# Minibinder substitutions against an Aha1-like domain

The target is an Activator of Hsp90 ATPase homologue 1/2-like C-terminal domain-containing protein from Verrucomicrobiae.

Target sequence: MNAVAPHEILSSRLLNHPREQVFEAFSDPARLTLWFGPAGFTSTFETFDFRPGGEWVFVFHGPNGVDHPNRSRFVEVVRPACIVYDHVVPPRFRMTMTLEEEAGGTRLTWRMAFEAASLCEALKGVCVPANEENFDRLEAQLSRS

Starting binder, 76 residues: GNFVDTLWLFFLIQEAKDRLEEIKEEFGDDDDDDEIVEALEELYEEAKDRFDNDDYDEAYELIVEFFDIAIELAKR

The two are predicted to dock like this:
């Protein structure tokens, strides 16, 4: 069904909220900064042009005070079902996020496609648990609304 | 602007350190005649040095080479 290529990481979560509500957690930068990112990091957005071809430029602020700029570009934005963005600086990857109705809620799927299988293999140990932690924080945010 | 995402690069360097330690425990029991283990150690050390000196493009290229070699070693 969802075959995972050697350069891909697939994570998914069944969320007990409708797709429109889940989608808005990504499309509102004030919400997105509350849950998206590595645990213990905060973020500030410079640009969030949420449309195909739009830029997404921001900084992750580490718990040790070190700042990490991030530059991405949206590829597809199909409300409320699909968001695709490219991480446009190395390591380059494409994130495909799909939101499907399932059991009265939303099946959220993150498919990360890295530019090389060796990078994907190197980063699985970081990405898989980080994606689960992101889903935990997203669920918490959705429950507060 | 930045040519490499430094957060992701930091994670890659940490994973390379952990992977190198695992490889040395698995393969480095003798006086280390294994040229591959020595090459991986050199790549990691140089990548870390470049990262610590803000040479991020160079560090990234070295870390990519590290993992390309490490994945091939795992197939043996």

The target's site combines loops (Pro38, Phe41, Val89 to Pro91), strand residues (including Phe60, His68, Asn70, His87 and Phe93) and a helical stretch from Ala117 to Val126. The binder meets it with its N-terminal loop and helices 1 and 3.

All structures and binding effects here are computed, not measured. Every substitution is in the binder, and each mutant is built on and compared with the baseline, the best design up to that point.

## L12E, F67Y

Binder Leu12 lies against target Leu119 and Leu123, and binder Phe67 against target Ala122. The mutant is predicted to be a far weaker binder than the baseline. It has no reliable docking position. A carboxylate between two leucines is a plausible cause, though the added tyrosine hydroxyl may contribute.

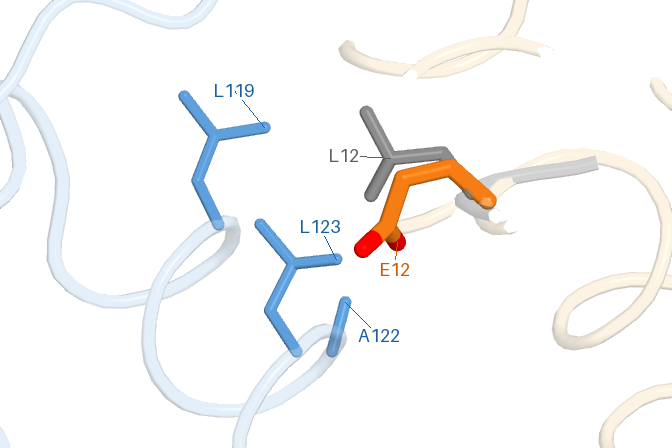
L12E overlaid on the baseline's pose, with the old side chain gray, the new one orange, and target Leu119, Ala122 and Leu123 blue. These views use one predicted model apiece and draw its polar contacts as dashes; the discussion ignores those that don't recur across predictions.

## D5N, Y60R, I71V

Binder Asp5 hydrogen-bonds to target Asn70 and His87. In helix 3, Tyr60 covers target Pro90, Pro91 and Leu119 and hydrogen-bonds to target Glu115, while Ile71 meets target Ser118 and Glu121. The binder bearing these substitutions is expected to engage the target far less tightly than the baseline does. Its placement is uncertain. Losing the aspartate's charge or putting arginine on a nonpolar patch could each be costly.

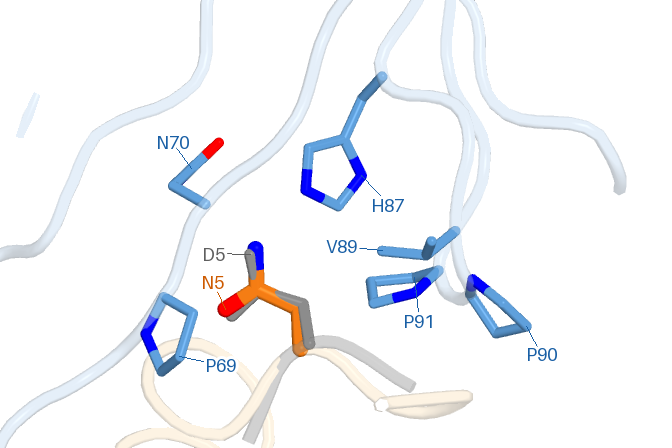
D5N near target Asn70, His87 and Pro90.

## L7P, E46Q, D57A

Binder Leu7 contacts target Phe41, Phe60 and His68, with a backbone hydrogen bond to that histidine. Binder Glu46 and Asp57 make no lasting contact. Versus the baseline, this mutant is predicted to be much the weaker binder.

Pro7 touches only the histidine, and the hydrogen bonds from binder Asp5 to target Asn70 and binder Thr6 to target His68 disappear. Proline lacks a backbone NH and may distort this stretch, making it the likeliest cause.

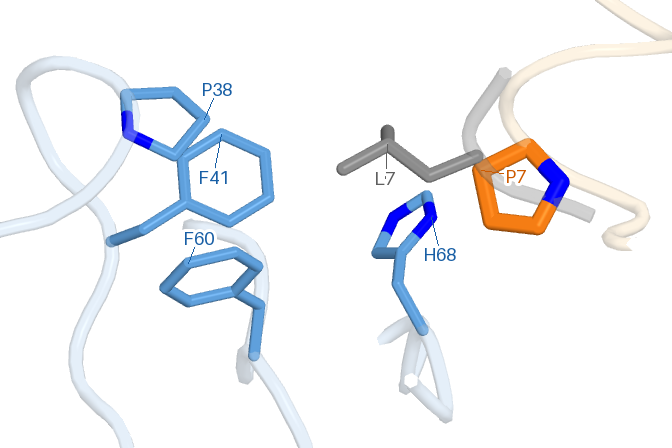
L7P beside target Pro38, Phe41, Phe60 and His68.

## Y60F, F67H

Binder Tyr60 spans target Pro90, Pro91, Leu119 and Glu115, and binder Phe67 rests on target Ala122. The change is predicted to be neutral for binding, so the baseline stays.

Both new rings keep the main packing, on the prolines and the alanine respectively. Position 60 loses the leucine contact and the glutamate hydrogen bond, and binder Leu7 leaves target Phe60. The tyrosine's ring appears to matter more than its hydroxyl.

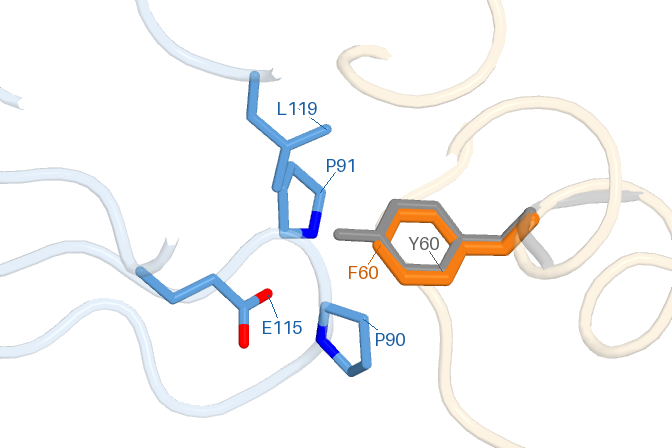
Y60F with target Pro90, Pro91, Glu115 and Leu119.

## L12N, Y60A

Binder Leu12 and Tyr60 together cover target Pro90, Pro91, Leu119 and Leu123. In the model, the mutant is a much weaker binder than the baseline, and no dependable complex emerges. A polar amide and a lone methyl group probably leave this hydrophobic patch poorly covered, though their effects cannot be separated.

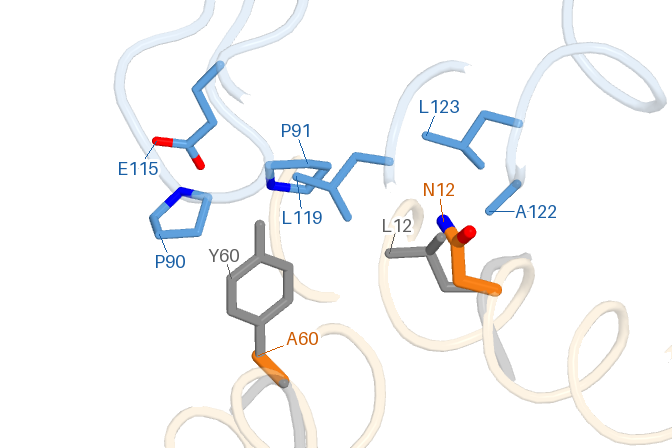
Y60A and L12N overlaid on the baseline's pose, near target Pro90, Pro91, Leu119 and Leu123.

## F3Y, L12M, E15F

Binder Phe3 grazes target Val89 and Pro90, Leu12 sits on target Leu119 and Leu123, and Glu15 meets target Val126. This binder is predicted to engage the target less tightly than the baseline does.

Tyr3 stays marginal, Met12 trades target Leu119 for Pro91, and Phe15 covers target Gly125 and Val126. Binder Phe11 loses that valine, while Ile71 gains target Ala122. The added bulk may disturb how helix 1 sits.

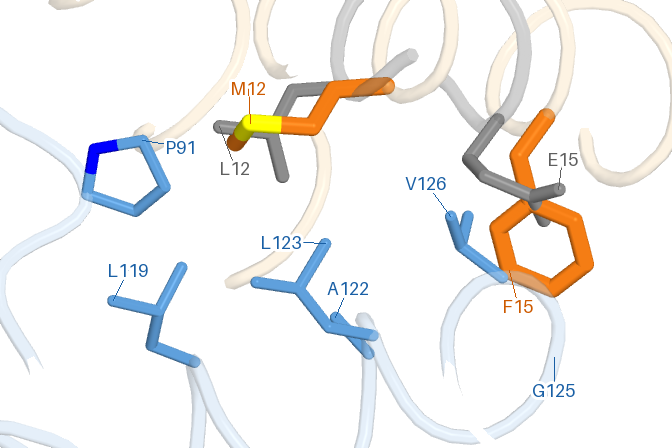
L12M and E15F with target Pro91, Leu119, Leu123, Gly125 and Val126.

## W8M, L12I, I71H

Binder Trp8 reaches into a pocket of target Pro91, Phe93, Met112, Phe114, Leu123 and Cys127. Binder Leu12 touches the target's two helix leucines, and Ile71 its Ser118 and Glu121. Versus the baseline, the mutant is probably the weaker binder, by prediction.

Met8 retains only target Pro91, Phe93 and Leu123, Ile12 shifts from target Leu119 to Pro91, and His71 keeps only the serine. Binder Val4 also leaves target Pro90. Both weaker mutants with a nonpolar replacement at position 12 lose the leucine contact, a suggestive but unisolated link.

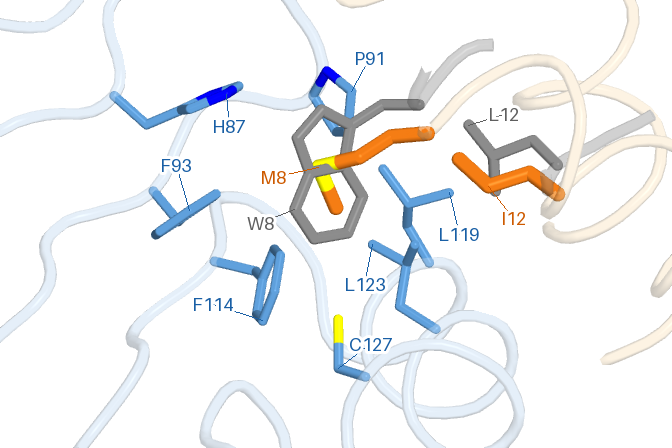
W8M and L12I near target Pro91, Phe93, Leu119 and Leu123.

## W8Y, F67L

Binder Trp8 occupies the pocket beside target Phe93, and binder Phe67 covers target Ala122. The computed effect on binding is neutral, and the baseline is kept.

Tyr8 adds target His87 and keeps Pro91, Phe93 and Leu123, but misses Met112, Phe114 and Cys127. Leu67 still meets the alanine, while binder Leu7 loses target Phe60. Filling the whole pocket seems unnecessary.

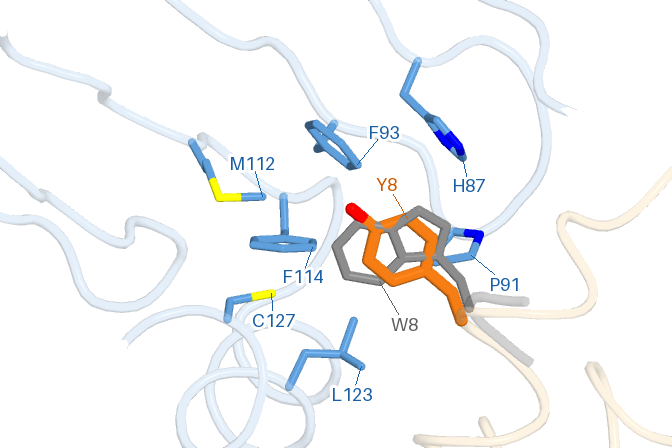
W8Y among target His87, Pro91, Phe93 and Leu123.

## F3Q, F67H

Binder Phe3 only brushes target Val89 and Pro90, while binder Phe67 contacts target Ala122. The mutant is predicted to be a stronger binder than the baseline, and it becomes the new baseline.

Both new residues keep their predecessors' contacts, and binder Leu7 loses target Phe60, so the contacts do not explain the gain. Polar side chains may suit these positions, but neither substitution is tested alone.

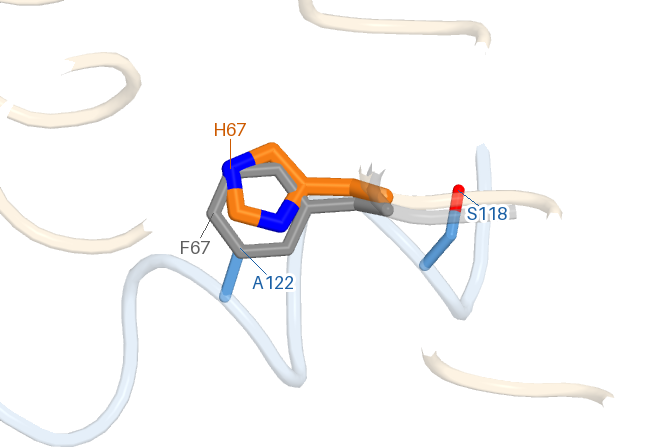
F67H beside target Ser118 and Ala122.

## L7I, W8L, I71Y

In this baseline, binder Leu7 touches target Phe41 and His68, Trp8 fills its pocket, and Ile71 lies along target Ala117, Ser118 and Glu121. The binder bearing all three substitutions is expected to engage the target more tightly than the baseline does, and it takes over as baseline.

Ile7 adds target Pro38 and Phe60 but lacks the backbone hydrogen bond to target His68. Leu8 touches only target Pro91, Tyr71 keeps the isoleucine's partners, and binder Glu15 leaves target Val126. Wider packing at position 7 may offset the emptier pocket, but the credit belongs to the set.

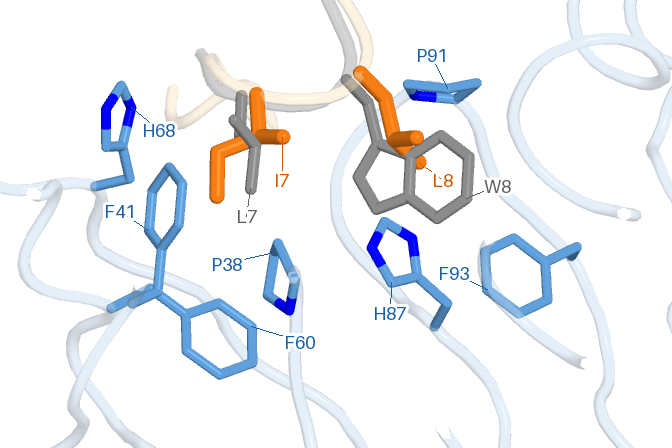
W8L and L7I near target Pro38, Phe41, Phe60, His68 and Pro91.

## Q3A, I7L, D68F

Binder Gln3 now rests on target Pro69 and Val89, Ile7 on target Pro38, Phe41, Phe60 and His68, and Asp68 hydrogen-bonds to target Ser118. Versus the baseline, the mutant is predicted to be an equally good binder and is not adopted.

Ala3 and Phe68 hardly reach the target. Leu7 gives up target Pro38 and Phe60 but restores the backbone hydrogen bond, which may compensate.

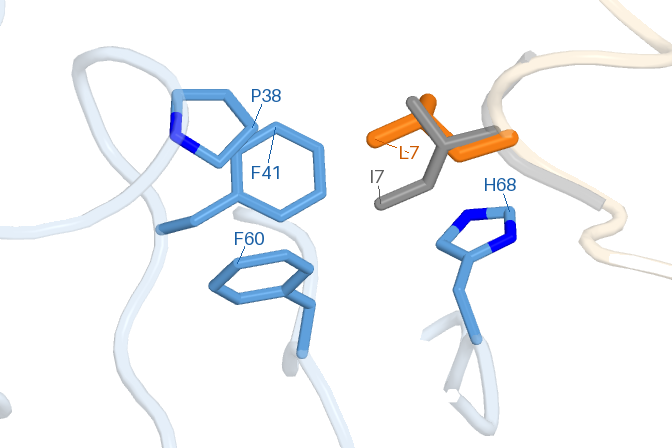
I7L with target Pro38, Phe41, Phe60 and His68.

## A74R, K75H

Binder Ala74 and Lys75, at the end of helix 3, have no persistent target contact. The change is modelled as neutral for binding, leaving the baseline in place.

Arg74 forms a salt bridge with target Glu121, which His75 skims. An exposed ion pair competes with water, which may explain the lack of benefit.

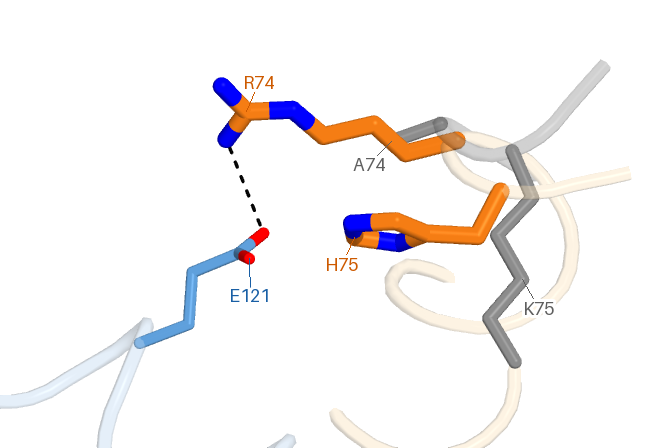
A74R and K75H next to target Glu121.

## F11A, E38A, V64A

Binder Phe11 contacts target Val126, Val64 grazes target Leu119, and Glu38 has no regular partner on the target. The mutant is no different from the baseline in predicted binding and is set aside.

Ala11 and Ala64 keep the same partners, and Ala38 makes no contact. The valine apparently does not need a large ring against it.

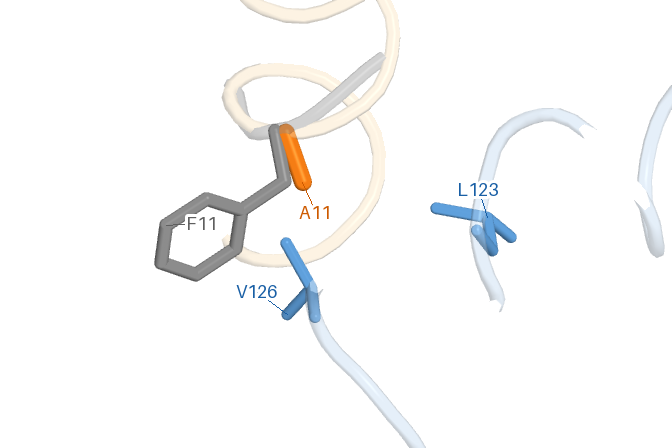
F11A near target Leu123 and Val126.

## D5S, Y71F

Binder Asp5 hydrogen-bonds to target Asn70 and His87 and, backbone to backbone, to target Pro90. Binder Tyr71 lies on target Ala117, Ser118 and Glu121. This binder is computed to engage the target less tightly than the baseline does.

Ser5 keeps only the backbone bond, whereas Phe71 retains all its partners. Serine is probably too short to replace the carboxylate's hydrogen bonds.

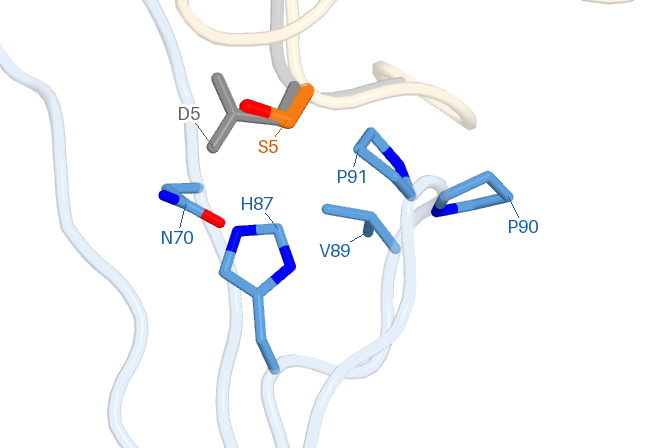
D5S near target Asn70, His87 and Pro90.

## E15K, Y71F

Binder Glu15 now touches target Ala122, and Tyr71 covers target Ala117, Ser118 and Glu121. Versus the baseline, the mutant is expected to bind equally well, so nothing is carried forward.

Lys15 and Phe71 preserve these contacts, suggesting that neither the charge at position 15 nor the hydroxyl matters much. Because Y71F is tolerated here, D5S is the likely cause of the previous loss.

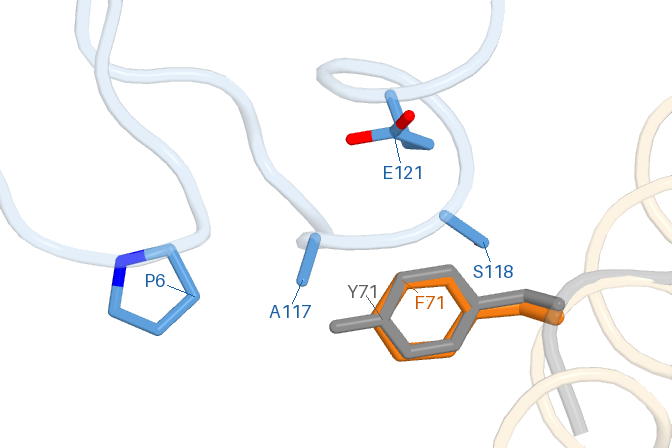
Y71F against target Ala117, Ser118 and Glu121.

## I7L, F11A, D18K

Binder Ile7 sits among target Pro38, Phe41, Phe60 and His68, Phe11 meets target Val126, and Asp18 makes no stable contact. The change is predicted to be neutral for binding, and the baseline stands.

Leu7 loses only the proline, Ala11 keeps the valine, and Lys18 remains unengaged. Either branched hydrophobic residue seems to serve at position 7.

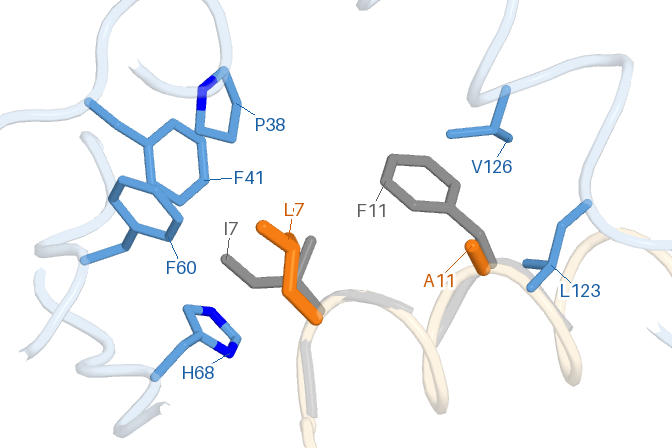
I7L and F11A with target Phe41, Phe60, His68 and Val126.

## L40A, R50K

Binder Leu40 and Arg50 lie in helix 2, without sustained target contact. The mutant is no different from the baseline in modelled binding and is not kept. Neither replacement engages the target, consistent with helix 2 acting as scaffold.

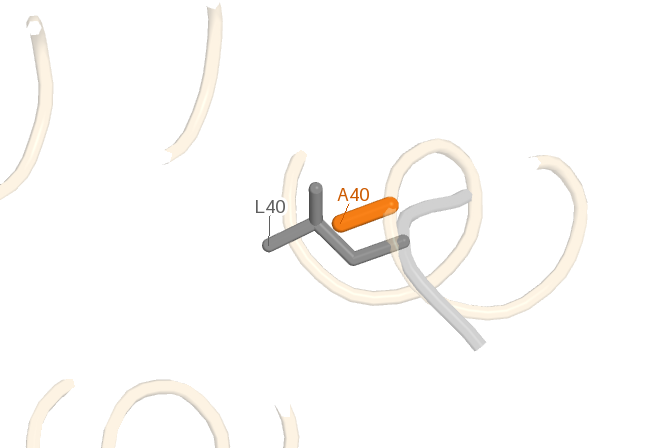
L40A, with no target residue close enough to be drawn.

## E15S, D68T

Binder Glu15 touches target Ala122, and binder Asp68 hydrogen-bonds to target Ser118. This binder is predicted to engage the target as tightly as the baseline does, and does not replace it.

Ser15 hydrogen-bonds to the alanine's backbone, while Thr68 only skims the serine. As with D68F, the lost hydrogen bond appears dispensable.

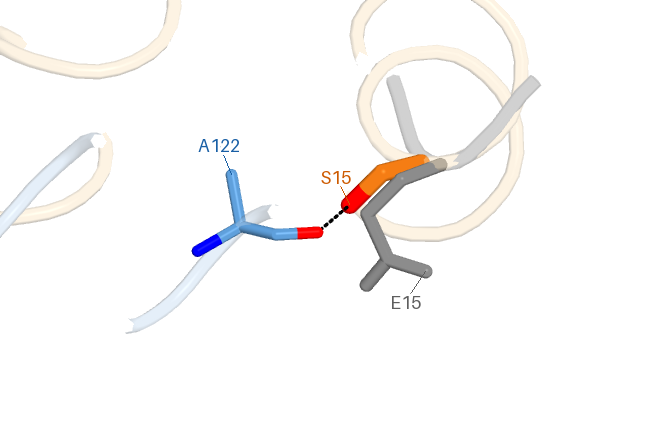
E15S beside target Ala122.

## I7S, L8A, H67R

Binder Ile7 contacts target Pro38, Phe41, Phe60 and His68, Leu8 target Pro91, and His67 target Ala122. Versus the baseline, the mutant is predicted to be by far the weaker binder.

Ser7 holds only the histidine, through packing and a backbone hydrogen bond. Ala8 still meets Pro91 on the target, and Arg67 spreads over target Ser118, Leu119 and Ala122. Lost hydrophobic bulk at the start of helix 1 is the likely cause, although the arginine may contribute.

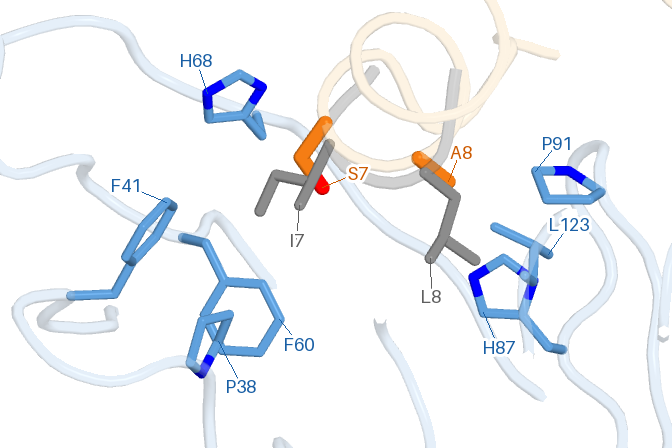
I7S and L8A near target Pro38, Phe41, Phe60, His68 and Pro91.

## Final design and what the target favors

The best design overall carries F3Q, L7I, W8L, F67H and I71Y. It is predicted to bind better than the starting binder, with a confidently modelled interface.

Final sequence: GNQVDTILLFFLIQEAKDRLEEIKEEFGDDDDDDEIVEALEELYEEAKDRFDNDDYDEAYELIVEFHDIAYELAKR

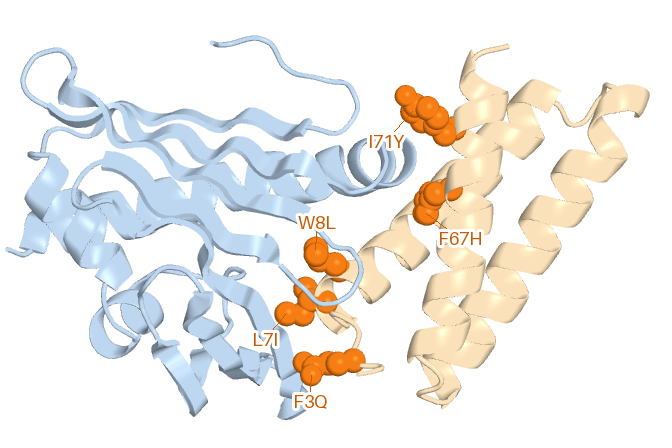
The final complex, with the target pale blue, the binder pale orange, and side chains that differ from the start as orange spheres.

Most substitutions come in groups, so these preferences are inferences. The predictions favor Asp at binder position 5, hydrogen-bonded to target Asn70 and His87, and Ile or Leu at position 7, against the target's Phe41 and His68. They also favor Leu at position 12, on target Leu119 and Leu123, and Tyr or Phe at position 60, over target Pro90 and Pro91.

Binder position 8 accepts Leu, Tyr or Trp, position 67 accepts His, Leu or Phe, and position 71 accommodates an aromatic ring along the target helix. Positions 11, 15 and 68 are permissive, and an extra salt bridge at the edge brings no predicted gain. The models argue against shortening or neutralizing binder Asp5, placing proline or serine at position 7, making position 12 polar, and removing the ring at position 60.